# Designing a minibinder for an archaeal GRAM domain-containing protein

The target, a GRAM domain-containing protein from Archaea: MHDEGNVIMEEDCSEDKLGAGYLVLTGKSLVFYTGKAKVLTFSKDMKKALEVPLQDVKSTRTEGFIIKKLVVELKDGRVYKFGVLNNKKWKDAIDGARAGTGIGAGVGHG

The starting binder: QTMIEKQFEENLKFFRELAERYGSKKLERYVEKLAKNPPSMDPEEASKQMQERMEKAHRLAKEN

Predicted structure:
């Protein structure tokens, strides 16, 4: 229970390479859990496929022509593309949480 | 296959996994209907369909 801080936003979504999962934004991190089909106890079978401290996020953006994806780029060059319902809402939430960490990640309107 | 068809297939796969995770028979039936209806090849219509389907899938997954 003393794990990730308060959840700001969470959503079932896909990631291009990791498949279907559950994306969670807290005040500290962005975490993507993957769970398997036919799981009755969701939390016991979920694994953290990705755990990114917000200070490691370089940028967020929306990309796509027909289906738009939330693109999260990390400072180490990794890029993840999430099929979320509302890209702008997610981008704003992530950028807001990044600013709240007090990290010297560029000042942007966002 | 086209980019539109590939993206629709990806969404169907996601919707099936979502239905299984929540045990949603409503979403399961919706996915069956979508699988039988080819996606529009008009980009503007395809984009609208994808948004509407995504919104409905999320709603159905959470209904009991």
């Amino acid at each position: 229970m003393h794990d990730e801080g308060n959840v700001i936003m969470e959503e079932d979504c896909s990631e291009d390479k990791l498949g279907a999962g559950y994306l969670v934004l807290t005040g500290k991190s962005l975490v993507f859990y993957t769970g398997k089909a036919k799981v009755l106890t969701f939390s016991k079978d979920m694994k953290k496929a990705l755990e990114v401290p917000l200070q490691d996020v370089k940028s967020t953006r929306t990309e796509g022509f027909i289906i738009k994806k939330l693109v999260v780029e990390l400072k180490d060059g990794r890029v993840y593309k999430f099929g979320v319902l509302n890209n702008k809402k997610w981008k704003d939430a992530i950028d807001g949480a990044r600013a709240g960490t007090g990290i010297g990640a560029g000042v942007g309107h966002g | 296959q086209t980019m539109i068809e590939k993206q629709f297939e990806e969404n169907l796969k996601f919707f099936r996994e979502l239905a299984e995770r929540y045990g949603s028979k409503k979403l399961e039936r919706y996915v069956e209907k979508l699988a039988k209806n080819p996606p529009s090849m008009d980009p503007e219509e395809a984009s609208k369909q994808m948004q509407e389907r995504m919104e409905k899938a999320h709603r159905l997954a959470k209904e009991n």

All structures and binding effects here are computed predictions, and none should be taken as an experimental result.

## Contacts along the binder's first and third helices

Is the interaction with the target likely to be reinforced by glutamate in place of the binder's Met54? Yes, it is likely reinforced. Met54, on the third helix, rests against the target's Leu85, which glutamate only grazes, so the local contacts do not explain the gain. Elsewhere, the binder's Phe14 leaves the target's Asp12, while its Arg21 adds packing against Ala20 and hydrogen bonds with the backbone of Gly35 and Ala37. This mutant becomes the template, the design on which further swaps are made.

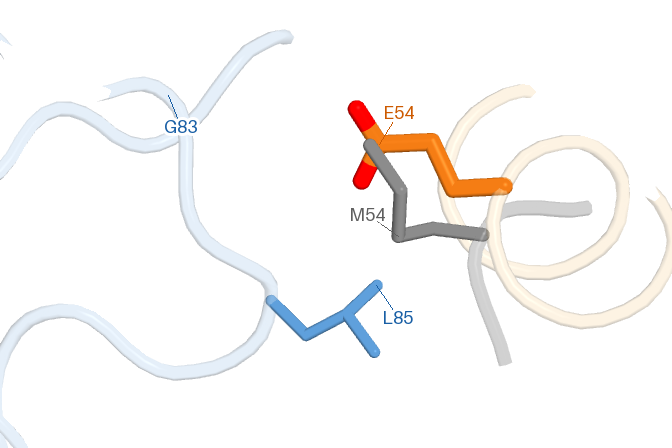
Glutamate in place of Met54 near the target's Gly83 and Leu85, with the old side chain gray, the new one orange and target residues blue. In every panel, a dashed line is a polar contact in that particular model; the text goes by what most predictions agree on, which may be fewer bonds.

Does a mutant with tryptophan in place of Tyr22, on the first helix, bind more or less avidly than the template? Less avidly, the prediction says. Both rings hydrogen-bond to the target's Asp12 and lie against Asp12 and Val39, but tryptophan trades contact with Ala37 for Lys38. The larger ring may fit less comfortably beside this target loop.

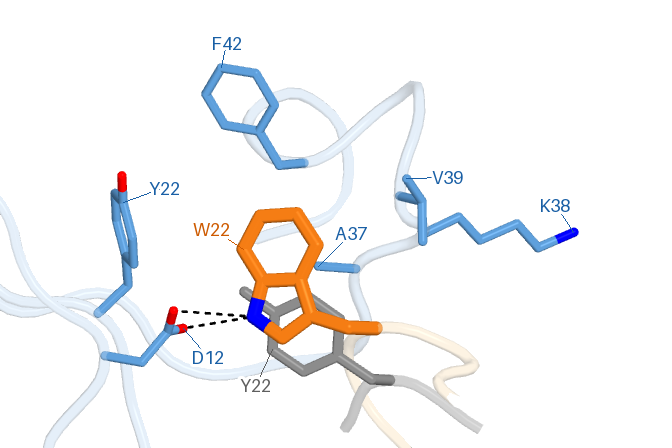
Tryptophan in place of the binder's Tyr22, with the target's Asp12, Ala37, Lys38 and Val39.

Would glutamate in place of Gln7, together with glutamine in place of Glu17, make binding weaker or stronger? Stronger, most likely. Gln7, on the first helix, packs against the target's Ile66 and Ile67 and hydrogen-bonds to the backbone of Ile67. Glutamate bonds to the backbone of Phe65, Ile66 and Ile67 and packs against all three, as suits a carboxylate accepting bonds from a loop's amide groups. The binder's Ser47 also gains a bond to the Ile66 backbone.

Gln17 keeps the same contacts with the target's Ala20 as Glu17. The visible change therefore centers on position 7, although neither swap is tested alone. Both enter the template.

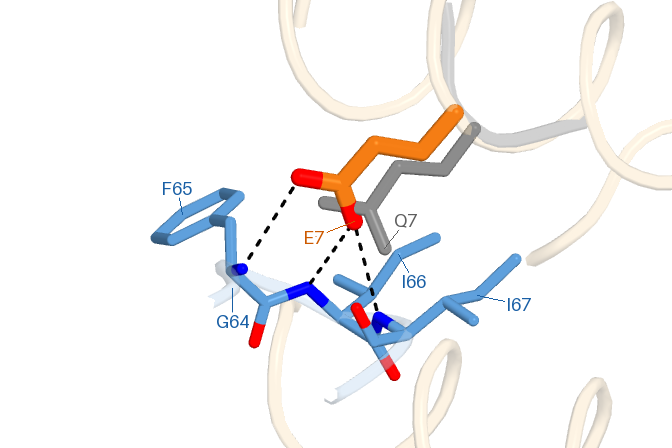
Glutamate in place of Gln7, with the target's Gly64, Phe65, Ile66 and Ile67.

Does asparagine in place of both Arg21 and Tyr22 damage the interface? Yes, binding likely suffers. Arg21 forms a salt bridge with the target's Asp12 and hydrogen-bonds to the backbone of Gly21 and Gly35. Asn21 loses these, keeping the main-chain bond with Ala37 and leaning on Lys36. Asn22 only brushes Asp12 and Ala37, and the binder's Lys62 also loses its salt bridge to Asp12. Short, neutral side chains seem poorly suited to reaching this acid, though the blame cannot be divided between them.

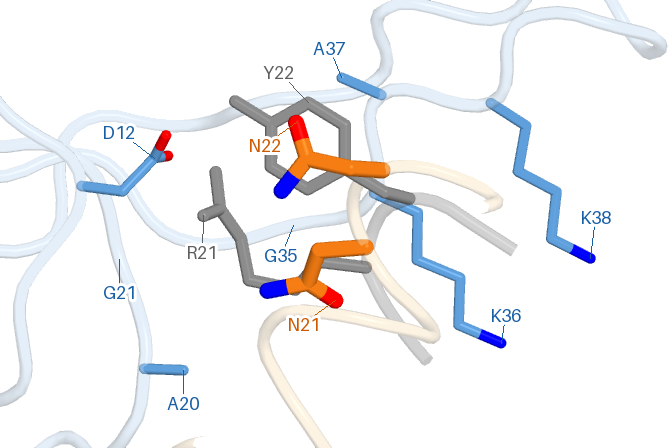
Asparagine in place of Arg21 and Tyr22, with the target's Asp12, Ala20, Gly21 and Gly35 to Lys38.

## The target's Ser14 strand and Phe65 loop

If we introduce glutamine in place of Phe14 and leucine in place of Pro43, should we expect the binder to improve? No, expect a steep decline. In the template, Phe14 on the first helix covers the target's Cys13, Ser14 and Ala20, while Pro43 on the third helix meets Phe65. The mutant has no reliably predicted binding position. Losing the aromatic cover or the compact proline could each be responsible.

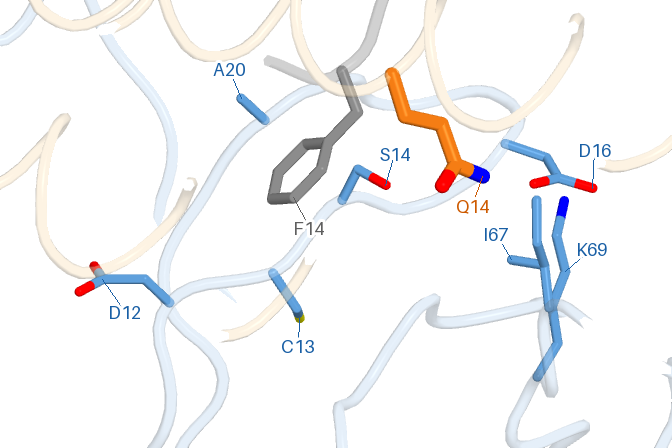
Glutamine in place of Phe14, with target residues including Cys13, Ser14 and Ala20.

Would isoleucine in place of Glu7 make this binder worse or better? Much worse, by prediction, and the complex cannot be modelled with confidence. An isoleucine side chain cannot make glutamate's hydrogen bonds to the backbone of the target's Phe65, Ile66 and Ile67. Although that loop has greasy side chains, its backbone appears to need a polar partner.

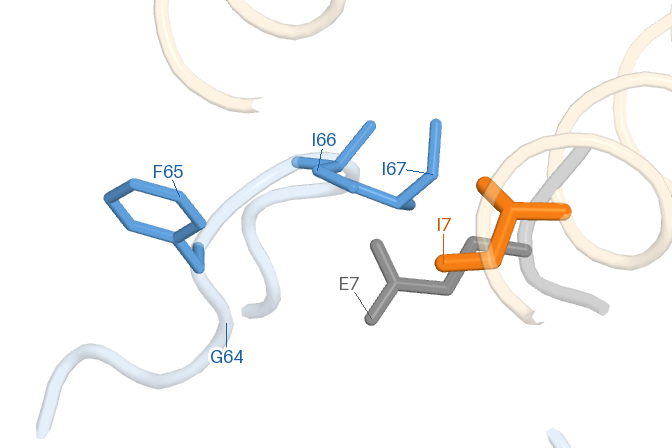
Isoleucine in place of Glu7, beside the target's Gly64 to Ile67.

Is the interaction likely to be reinforced by glutamate in place of Phe14 and valine in place of Pro43? No, it is likely to be badly undermined, and again no dependable arrangement emerges. Glutamate would put a charge where the ring covers the target's Cys13, Ser14 and Ala20, near the acidic Asp12 and Asp16. That is a plausible cost, but valine also replaces the proline that meets the target's Phe65.

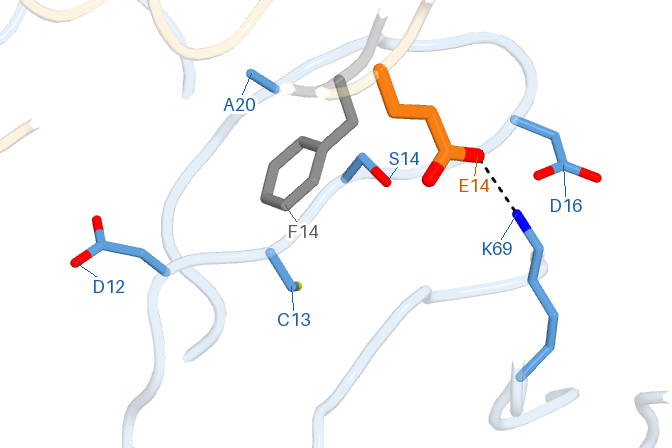
Glutamate in place of Phe14, with the target's Asp12, Cys13, Ser14, Asp16, Ala20 and Lys69.

Does a mutant with tyrosine in place of Pro43 bind more or less avidly than the template? It is predicted to bind less avidly. Tyrosine keeps contact with the target's Phe65 and adds Ile66, but the binder's Ser47 loses both its packing and its backbone hydrogen bond with Ile66. The bulky ring may nudge the loop away from the helix.

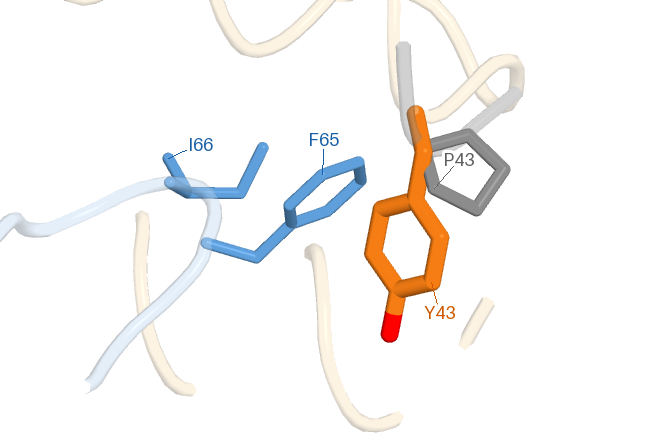
Tyrosine in place of Pro43, with the target's Phe65 and Ile66.

Would tyrosine in place of both Glu10 and Lys62 make binding weaker or stronger? Far weaker, most likely. Glu10, on the first helix, hardly reaches the target's Lys69, whereas Tyr10 hydrogen-bonds to Ser14 and the Glu15 backbone. On the third helix, Tyr62 offers only a hydrogen bond to the target's Asp12, where lysine has a salt bridge and also packs against Val39. The binder's Glu7 lets go of Phe65 too. The new bonds apparently fail to repay these losses.

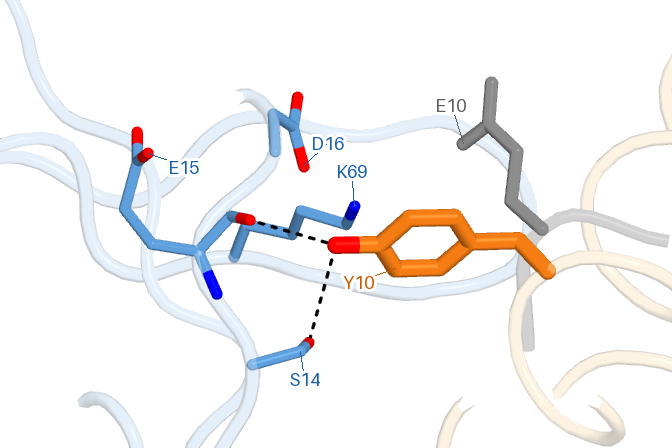
Tyrosine in place of Glu10, with the target's Ser14, Glu15, Asp16 and Lys69.

## The target's Asp12 and the loop facing binder position 7

Does serine in place of Tyr22 damage the interface? Yes, binding likely suffers severely. Tyrosine reaches the target's Asp12, Ala37 and Val39, while serine makes no lasting contact. The binder's neighboring Arg21 also loses its hold on Ala20 and its bond to the Gly21 backbone. Serine keeps a hydroxyl, but evidently lacks the length to bring it to Asp12.

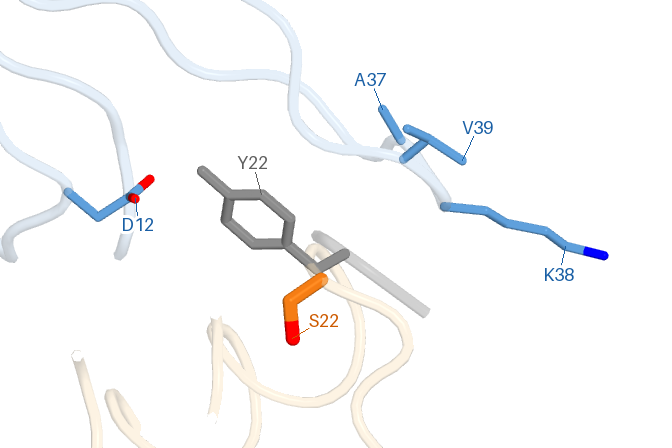
Serine in place of Tyr22, with the target's Asp12, Ala37, Lys38 and Val39.

If we introduce isoleucine in place of Glu7 and leucine in place of Glu54, should we expect improvement? No, expect a large decline. Ile7 packs against the target's Ile66 and Ile67 but makes none of the backbone hydrogen bonds, and the binder's Met3 and Ile4 lose Phe65. Leu54 rests on the target's Leu85, as glutamate does in the template. Since Ile7 alone is also very costly, it is the likelier cause.

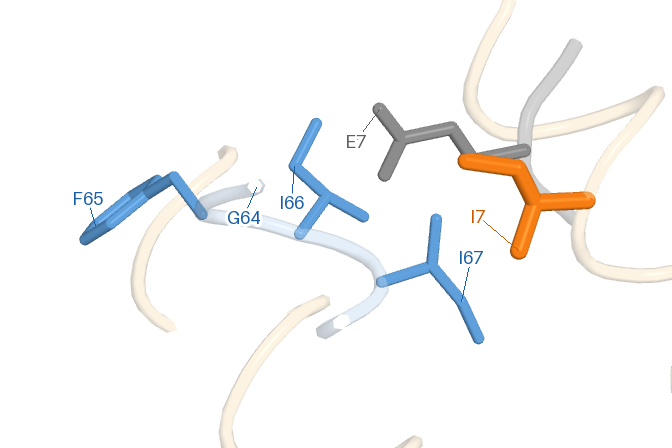
Isoleucine in place of Glu7, with the target's Gly64, Phe65, Ile66 and Ile67.

Would methionine in place of Glu7 make the binder worse or better? The prediction is much worse, with no trustworthy placement on the target. Methionine is unbranched and flexible like glutamate, but lacks the carboxylate that bonds to the target's loop backbone. This suggests that isoleucine's problem is missing polarity more than shape.

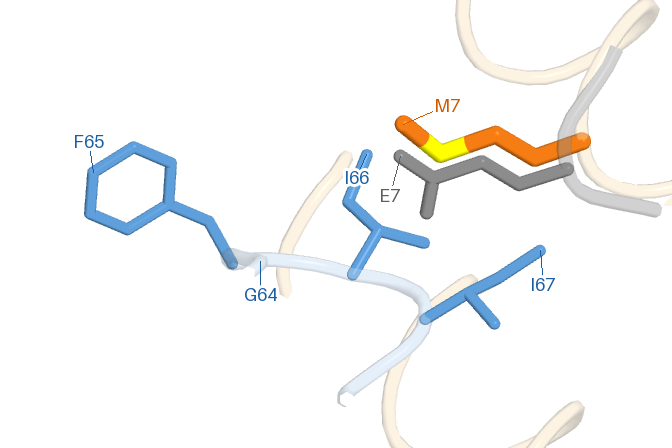
Methionine in place of Glu7, beside the target's Gly64 to Ile67.

Is the interaction likely to be reinforced by glutamate in place of Lys62? No, it is likely to be greatly weakened. Lysine pairs with the target's Asp12 and touches Val39, while glutamate finds no stable partner. The binder's Arg21 and Tyr22 also lose contacts with the target's Ala37. Repulsion between the new acid and Asp12 is a reasonable explanation.

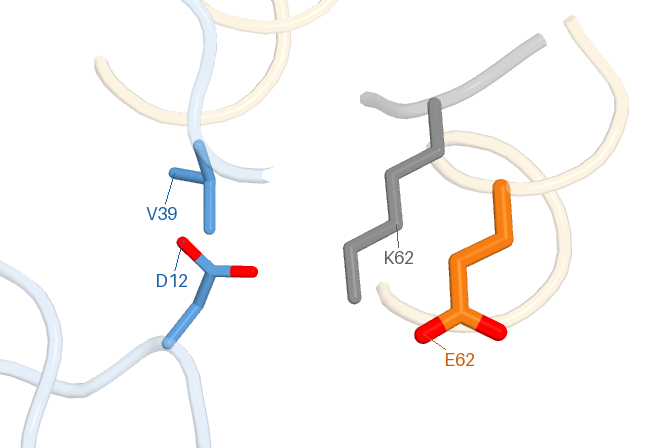
Glutamate in place of Lys62, with the target's Asp12 and Val39.

Does a mutant with arginine in place of Tyr22 and glutamine in place of Glu54 bind more or less avidly than the template? More avidly, according to the prediction. Arg22 gives up tyrosine's packing but turns its hydrogen bond with the target's Asp12 into a salt bridge, while the binder's Lys62 loses its own. Gln54 only skims the target's Ile67 and Leu85, where glutamate packs against Leu85. A long, positive side chain plausibly suits Asp12, but removing the charge at 54 may also help. Both swaps join the template.

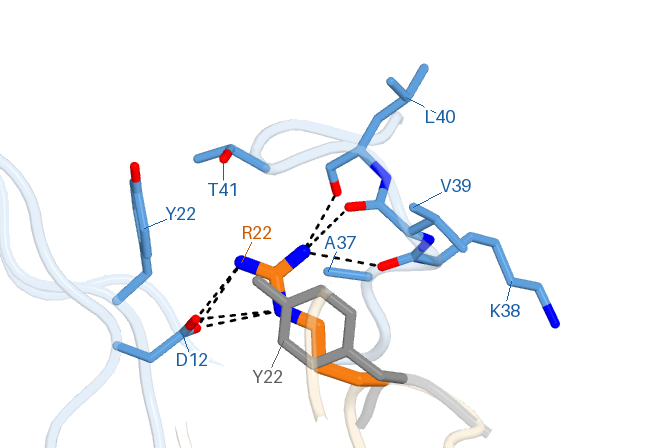
Arginine in place of the binder's Tyr22, with target residues including Asp12, Ala37, Lys38 and Val39.

## Packing against the target's strands and loops

Would tryptophan in place of Pro43 and isoleucine in place of His58 make binding weaker or stronger? Much weaker, most likely. Trp43 extends proline's contact from the target's Phe65 to Ile66, while the binder's Ile4 loses Phe65. On the third helix, Ile58 keeps histidine's packing against the target's Asp12 and Leu85 but cannot hydrogen-bond to the Asp12 backbone. Crowding at 43 and the missing bond could both contribute.

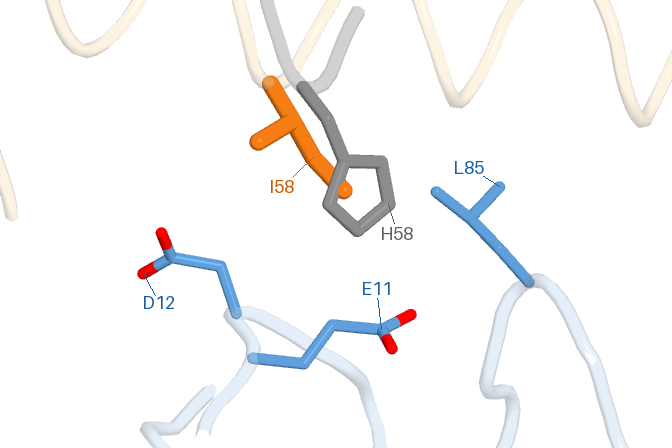
Isoleucine in place of His58, with the target's Glu11, Asp12 and Leu85.

Does arginine in place of Ile4, along with leucine in place of Phe14, damage the interface? Yes, binding likely suffers heavily. Ile4, early in the first helix, packs against the target's Phe65 and Ile66, and arginine keeps only Phe65. Leu14 retains the target's Ser14 and picks up Gly19, but loses Cys13 and Ala20. Poorer nonpolar packing at either site may outweigh the contacts that the binder's Glu7 and Gln54 gain.

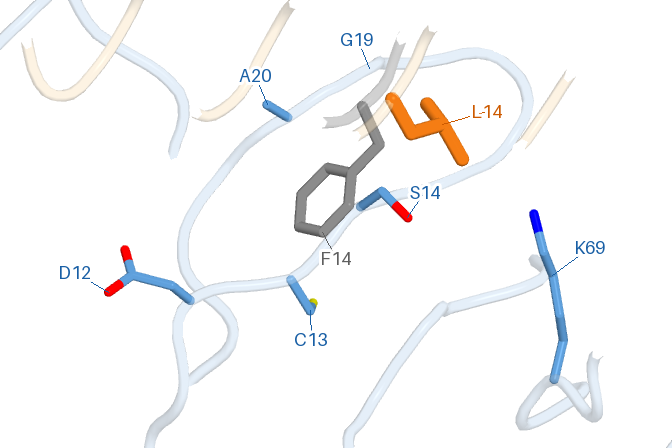
Leucine in place of Phe14, with target residues including Cys13, Ser14, Gly19 and Ala20.

If we introduce phenylalanine in place of Ile4 and glutamate in place of Lys62, should we expect improvement? No, expect a sharp decline. Phe4 meets the target's Phe65 and Ile66, just as isoleucine does. Lys62 only grazes the target's Asp12 in this template, yet glutamate loses even that, and the binder's His58 stops packing against Asp12. Given the earlier result for Glu62 alone, an unwelcome negative charge seems likelier to matter than a lost lysine contact.

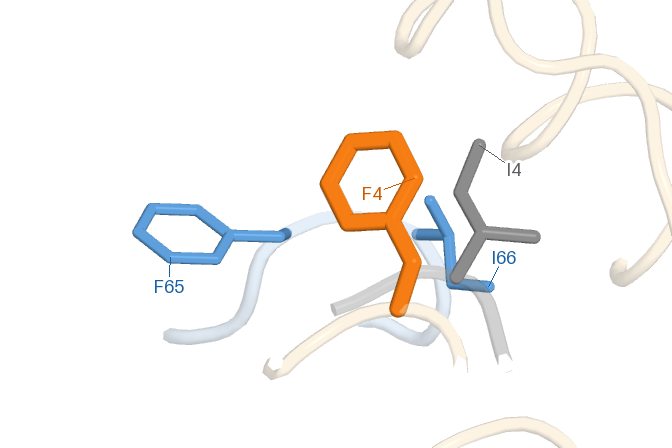
Phenylalanine in place of Ile4, with the target's Phe65 and Ile66.

## What this target wants from a binder

The best design overall carries Glu7, Gln17, Arg22 and Gln54. It is predicted to bind far better than the starting binder, through a confidently modelled interface.

Its sequence: QTMIEKEFEENLKFFRQLAERRGSKKLERYVEKLAKNPPSMDPEEASKQMQERQEKAHRLAKEN

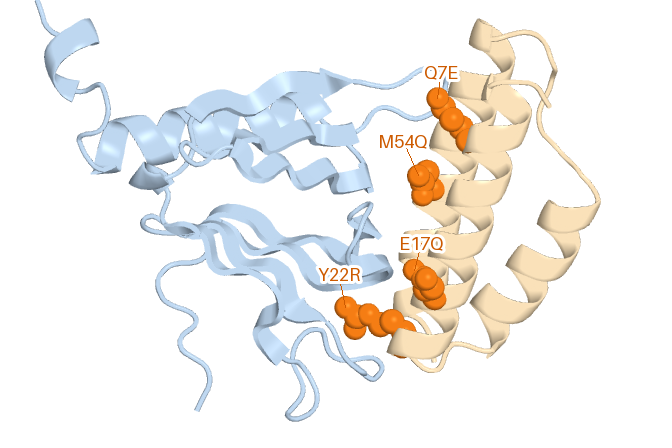
The final complex, with the target pale blue, the binder pale orange and the side chains that differ from the start as orange spheres.

At the target's Phe65 to Ile67 loop, the predictions favor a hydrogen-bond acceptor at binder position 7, with glutamate in the best design, and strongly disfavor isoleucine or methionine. Nonpolar packing from the binder's Met3, Ile4, Pro43, Ala46 and Met50 surrounds that anchor. Keeping proline at 43 is favored over tyrosine, which disturbs the contacts of the binder's Ser47.

Around the target's Asp12, they favor long side chains that donate hydrogen bonds, as the binder's Arg21, Arg22 and His58 do. Short side chains or tryptophan at 22 are best avoided, as is an acid at 62.

Over the target's Cys13, Ser14 and Ala20, they favor keeping the binder's Phe14, although every replacement comes with a second swap. Position 54 tolerates a polar side chain despite facing the target's Leu85. In these predictions, extra hydrophobic contact is a poor trade when it costs a hydrogen bond to the target's backbone.